Q: The target is long neurotoxin LNTX1 from Ophiophagus hannah.

Target sequence: TKCYKTGERIISETCPPGQDLCYMKTWCDVFCGSRGRVIELGCTATCPTVKPHEQITCCSTDNCNPHPKMKQR

Starting minibinder: HLNLPEKEIEFKLSEKEIEEQLRILEIIAKALGEEPERFGDITYMFIPIGNYLIEIVIDENKKTLTFYIYRLN

The predicted pose of the binder on its target:
Amino acid sequence: TKCYKTGERIISETCPPGQDLCYMKTWCDVFCGSRGRVIELGCTATCPTVKPHEQITCCSTDNCNPHPKMKQR
Amino acid sequence: HLNLPEKEIEFKLSEKEIEEQLRILEIIAKALGEEPERFGDITYMFIPIGNYLIEIVIDENKKTLTFYIYRLN
Repeated sequence: TKCYKTGERIISETCPPGQDLCYMKTWCDVFCGSRGRVIELGCTATCPTVKPHEQITCCSTDNCNPHPKMKQR
Repeated sequence: HLNLPEKEIEFKLSEKEIEEQLRILEIIAKALGEEPERFGDITYMFIPIGNYLIEIVIDENKKTLTFYIYRLN
């Protein structure tokens, strides 16, 4: 499975064996109002449980977790 | 789907210049109604313009400002 992964660039990478899901996790920290929200993309084996102030979306197809602005119309 | 940009332009900057670019990016974000997003020392901003998507990446650790230009469609 290939998923987008945050890092120096947001690029599609092949997931390690056993990690068949892609995820997108977002949250606000103390800098959210001035510097934007924190975003994390990557591979996971199971969709993690998140805290109430965090949001997560998980999916199971290649490259299903793009940044919203990268989606085709 | 947007895995490969049509064009990539990278600038290596001083620490002071990186700080200035982060302030400019915040101003641009407010003016365009776009929000930047963060992962560690990296700030991303995506600007859709017509059939193009411009990704601006500021890496505070590497001291780089990079523009990626994607063709939507």

A: All structures and binding outcomes here are computed predictions, not measurements.

Q: The first design swaps the binder's glutamate 37 to phenylalanine. The glutamate salt-bridges the toxin's Arg37, touches Ile39 and hydrogen-bonds to His67. What happens?

A: The modelled interaction gets stronger, making this the baseline. The ring rests against the toxin's Ile10, Ile39 and His67, so covering this largely nonpolar patch seems worth more than the lost polar bonds.

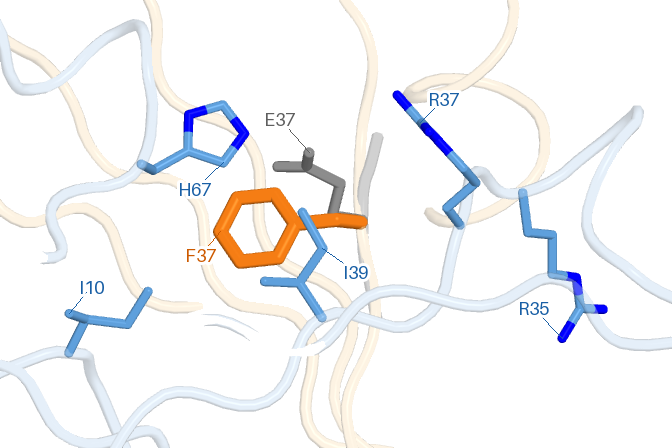
Glutamate 37 to phenylalanine, old side chain gray and new orange, with toxin Ile10, Arg37, Ile39 and His67 in blue. Dashes in these pictures mark polar contacts in a single prediction; only those that persist from model to model count as bonds in the text.

Q: What about arginine 38 to tryptophan with phenylalanine 46 to valine? The arginine pairs with the toxin's Asp29 and hydrogen-bonds to its backbone; the phenylalanine touches its Ile10, His67, Lys69 and Met70.

A: Predicted affinity decreases sharply, and the baseline stays. No reliable bound arrangement emerges. Disturbing two well-connected positions may be too much, though their effects cannot be separated.

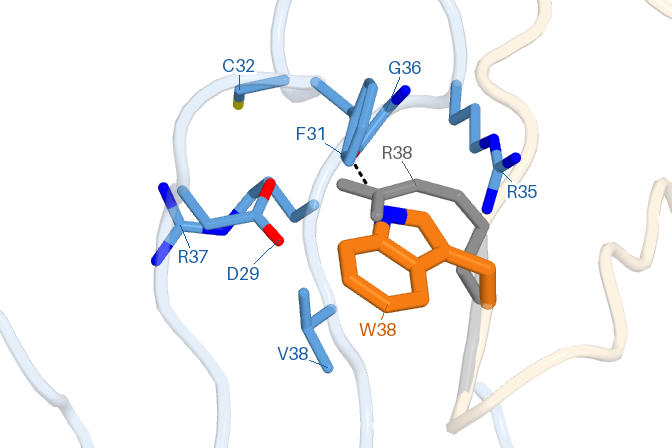
Arginine 38 to tryptophan, with toxin Asp29, Arg35 and Gly36.

Q: And phenylalanine 37 to tyrosine, where the ring meets the toxin's Ile10, Ile39 and His67?

A: The modelled interaction gets weaker, so the swap is dropped. Tyrosine hydrogen-bonds to the toxin's Arg37 and reaches Pro68 but leaves Ile10, perhaps a poor trade in this setting.

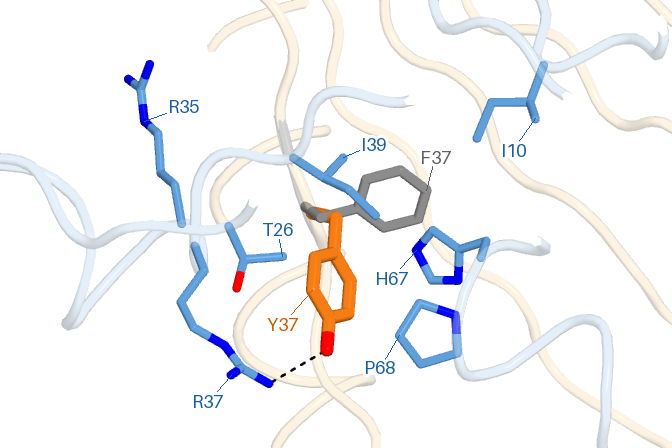
Phenylalanine 37 to tyrosine, with toxin Ile10, Arg37 and Pro68.

Q: Next come asparagine 3 and leucine 4, both to glutamate. The asparagine contacts the toxin's Arg9, Ile11 and Ser12; the leucine has no consistent partner.

A: Predicted affinity hardly moves, and neither is kept. Binder Glu4 salt-bridges the toxin's Arg9 while Glu3 only grazes it, so gain and loss may cancel.

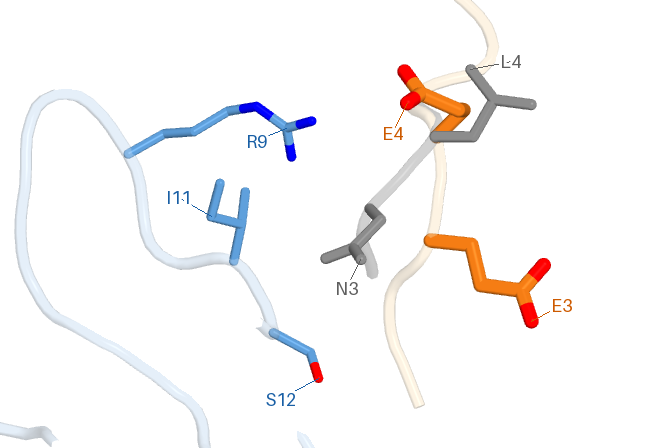
Asparagine 3 and leucine 4 to glutamate, with toxin Arg9, Ile11 and Ser12.

Q: How does phenylalanine 46 to lysine fare, replacing the ring against the toxin's Ile10, His67, Lys69 and Met70?

A: The modelled interaction is about the same, so the baseline stands. Lysine retains only the His67 contact. New backbone hydrogen bonds elsewhere, to the toxin's Lys71 and Arg73, may compensate.

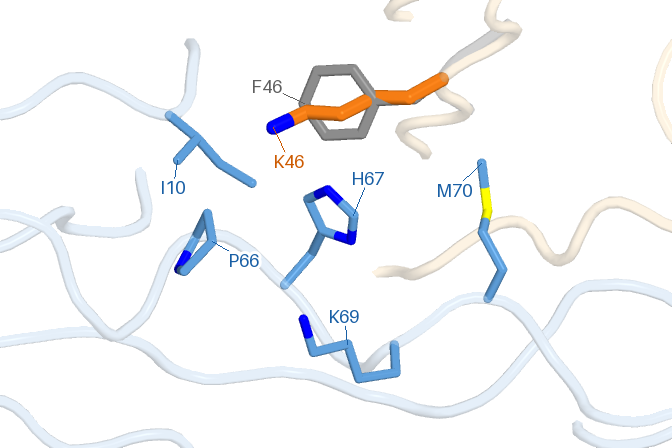
Phenylalanine 46 to lysine, with toxin Ile10, His67, Lys69 and Met70.

Q: What of tyrosine 70 to glutamate with leucine 72 to glutamine? The tyrosine hydrogen-bonds to the toxin's Arg9, and the leucine touches its Gln72.

A: Predicted affinity increases, and both swaps enter the baseline. Binder Glu70, Glu6 and Glu55 all gain salt bridges to the toxin's Arg9, while the new glutamine bonds to the backbone of its Lys71. Complementary charge plausibly helps, but either swap could be responsible.

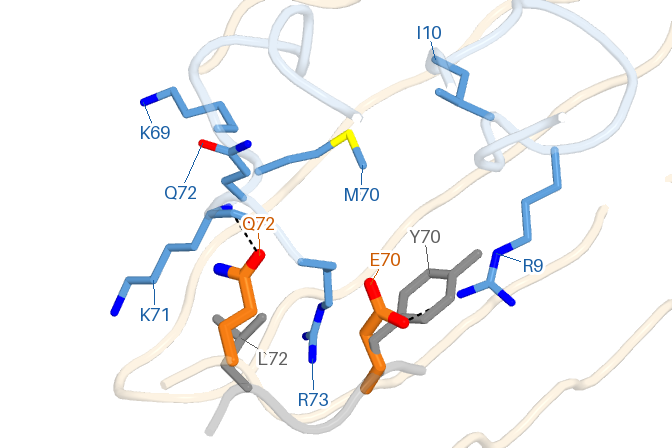
Tyrosine 70 to glutamate and leucine 72 to glutamine, with toxin Arg9, Lys71 and Gln72.

Q: Suppose arginine 38 to tryptophan comes with phenylalanine 46 to leucine, again replacing the partners of the toxin's Asp29 and of the patch around its His67?

A: The modelled interaction weakens, and both are discarded. Tryptophan preserves the backbone pairing with the toxin's Arg37 and Ile39 but cannot salt-bridge Asp29, and leucine misses its Ile10. The lost charge pair is a likely cost, though not an isolated one.

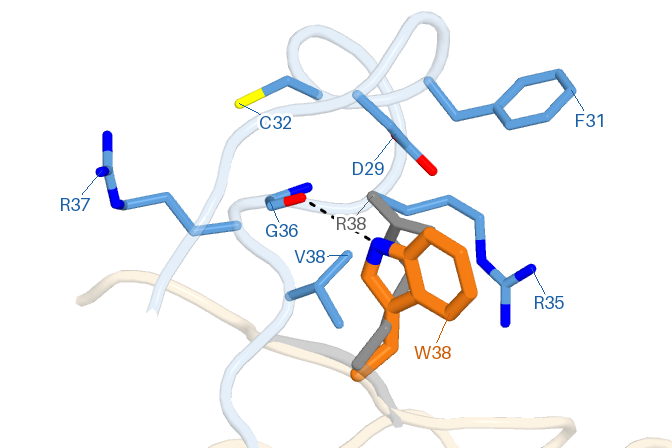
Arginine 38 to tryptophan, with toxin Asp29, Arg35 and Val38.

Q: What does phenylalanine 37 to tyrosine do on the present baseline? The ring still touches the toxin's Ile10, Ile39 and His67.

A: Predicted affinity increases slightly, and tyrosine is carried forward. It again gives up the toxin's Ile10 for a hydrogen bond to Arg37, while binder Leu22, Pro36 and Phe39 gain contacts. The reversal suggests that this trade depends on the surrounding sequence.

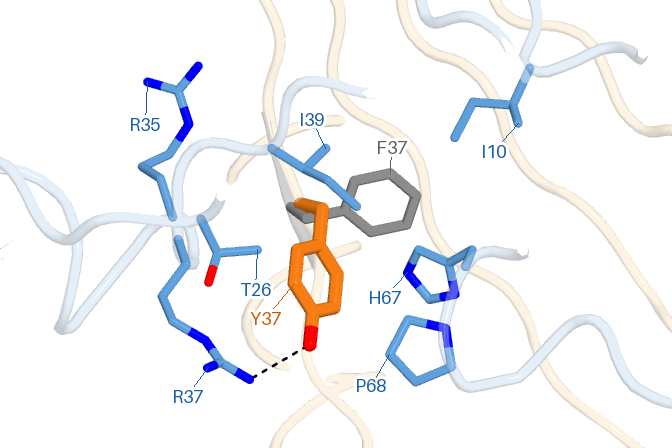
Phenylalanine 37 to tyrosine, with toxin Arg37, Ile39 and His67.

Q: And proline 36 to isoleucine, in a loop lying against the toxin's Arg35 and Gly36?

A: That weakens the modelled interaction, so proline stays. Isoleucine still touches the toxin's Arg35 and adds a backbone hydrogen bond with Arg37, but loses Gly36. Proline's rigidity may help position the binder strand that follows.

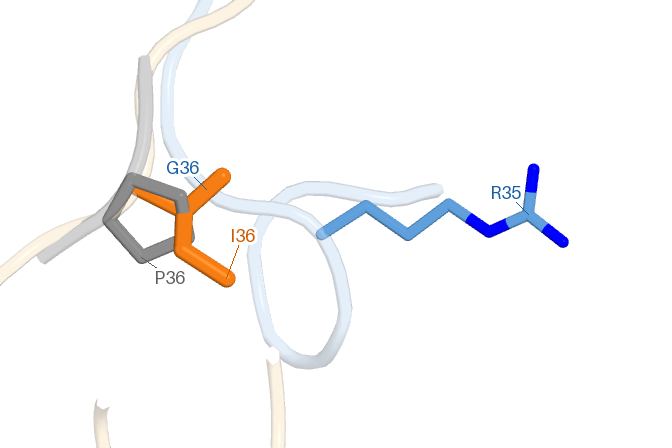
Proline 36 to isoleucine, with toxin Arg35 and Gly36.

Q: How about glutamate 70 to glutamine? In this baseline, the glutamate pairs with the toxin's Arg73.

A: Predicted affinity is essentially unchanged, and glutamate remains. Glutamine hydrogen-bonds to the same arginine, suggesting that a neutral polar partner can serve here.

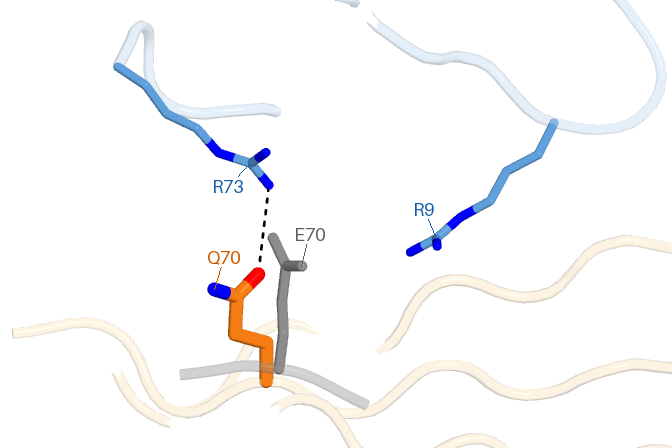
Glutamate 70 to glutamine, with toxin Arg9 and Arg73.

Q: And glutamate 60 to glutamine, at a loop position that just brushes the toxin's Arg35?

A: The modelled interaction holds steady, as does the baseline. Glutamine makes equally little contact, probably too little for the charge to matter.

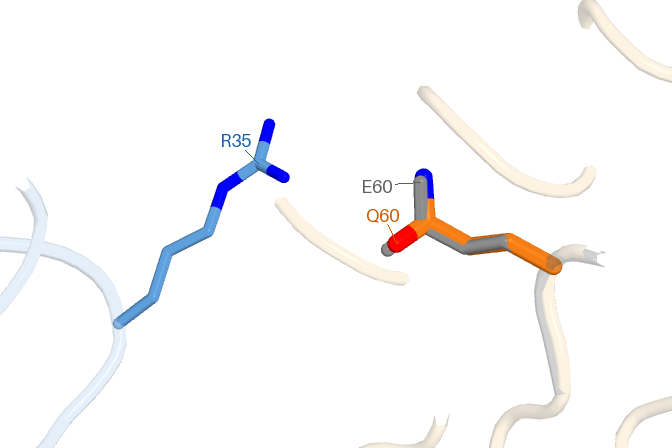
Glutamate 60 to glutamine, with toxin Arg35.

Q: Next is isoleucine 42 to threonine with glutamate 55 to glutamine, both on strands. The isoleucine leans on the toxin's Glu8, and the glutamate salt-bridges its Arg9.

A: There is a large decrease in predicted affinity, so neither survives. Threonine only skims the toxin's Gly7 and Glu8. Glutamine bonds to the backbone of its Ile10, but Arg9 loses its salt bridges to binder positions 55 and 6. Binder Glu8 and Glu10 also approach the toxin's Glu8, so repulsion may compound the lost packing and pairing.

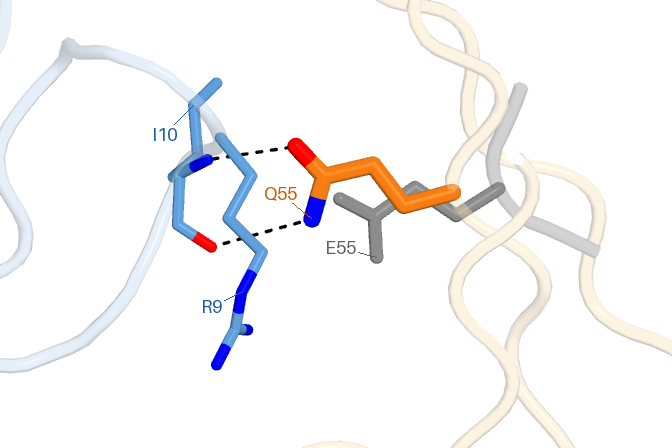
Glutamate 55 to glutamine, with toxin Arg9 and Ile10.

Q: What about phenylalanine 46 and proline 48, both to glutamate? Each touches the toxin's Lys69, and the ring also meets Ile10, His67 and Met70.

A: Little changes in predicted affinity, and the baseline is retained. Both glutamates reach the toxin's Lys71, and binder Glu46 salt-bridges its Arg73. Attraction to this basic tail may offset the lost ring.

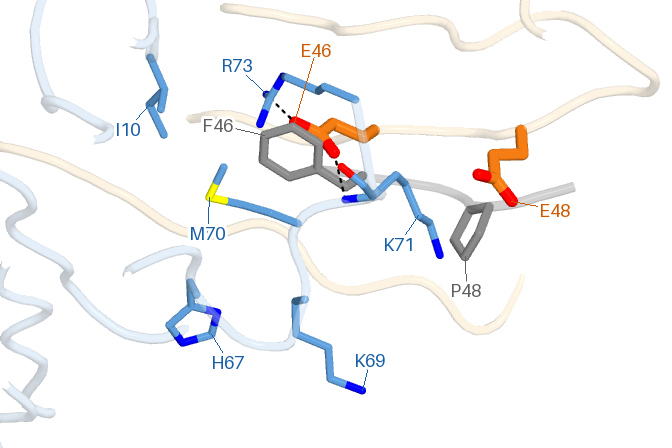
Phenylalanine 46 and proline 48 to glutamate, with toxin Lys69, Lys71 and Arg73.

Q: And serine 14 to threonine with glutamate 70 to tyrosine? The serine sits in a loop without lasting toxin contact; the glutamate pairs with the toxin's Arg73.

A: The modelled interaction gets much weaker, and both are dropped. Threonine finds no partner either. Tyrosine hydrogen-bonds to the toxin's Arg9, which loses its salt bridge to binder Glu6. Since glutamine is tolerated at 70, the bulky ring is a likelier cause than lost charge, though threonine may contribute.

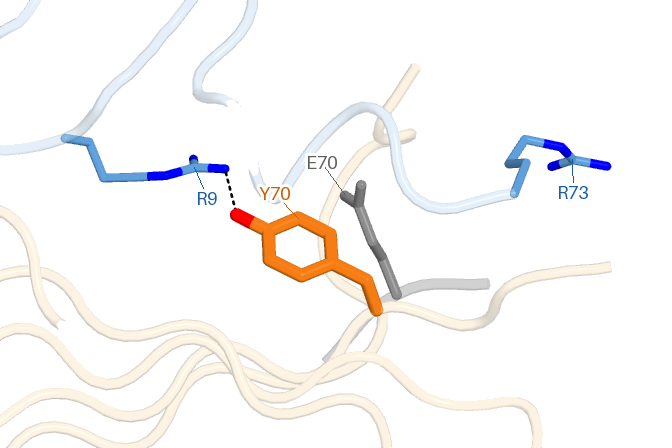
Glutamate 70 to tyrosine, with toxin Arg9 and Arg73.

Q: What follows from phenylalanine 46 to tryptophan with valine 57 to histidine? The ring contacts the toxin's Ile10, His67, Lys69 and Met70, while the valine scarcely reaches its Glu8.

A: Predicted affinity decreases, leaving the baseline in place. Tryptophan keeps the same partners, and histidine bonds to the backbone of the toxin's Glu8. These contacts don't explain the decline, although some packing on its Ser34 and Arg35 disappears elsewhere.

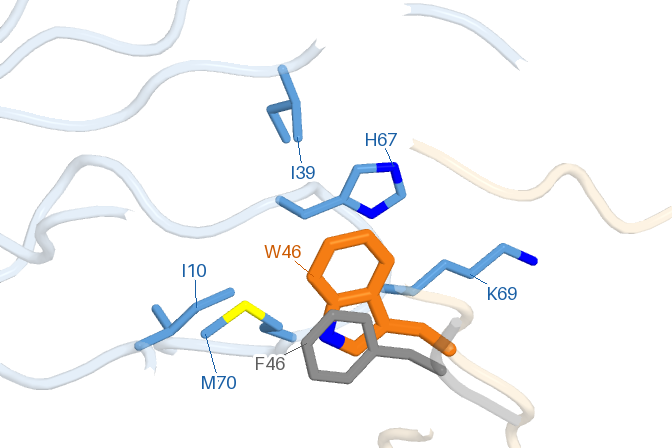
Phenylalanine 46 to tryptophan, with toxin Ile10, His67, Lys69 and Met70.

Q: Which design is best overall?

A: The one carrying glutamate 37 to tyrosine, tyrosine 70 to glutamate and leucine 72 to glutamine. Its modelled interaction is far stronger than the starting design's, with moderate confidence in the interface.

Final sequence: HLNLPEKEIEFKLSEKEIEEQLRILEIIAKALGEEPYRFGDITYMFIPIGNYLIEIVIDENKKTLTFYIERQN

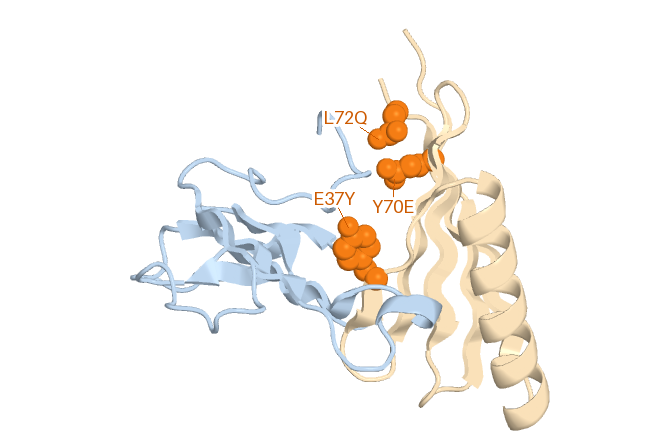
The final complex, toxin pale blue and binder pale orange, with side chains that differ from the start as orange spheres.

Q: So what does this target want from a binder?

A: The predictions favor an aromatic ring at binder position 37, against the toxin's Ile39 and His67, with phenylalanine or tyrosine preferred according to context. They also favor proline at 36. Evidence from paired swaps supports keeping binder Arg38 opposite the toxin's Asp29, Ile42 against its Glu8, and Glu55 beside its Arg9. Binder position 70 accepts glutamate or glutamine, alongside glutamine at 72, and position 46 can tolerate charged replacements for its ring.

The swaps to avoid are isoleucine at 36 and, less certainly because each comes with a second swap, tryptophan at 38 and tyrosine at 70. The predictions also disfavor threonine at 42 combined with glutamine at 55, and tryptophan at 46 combined with histidine at 57.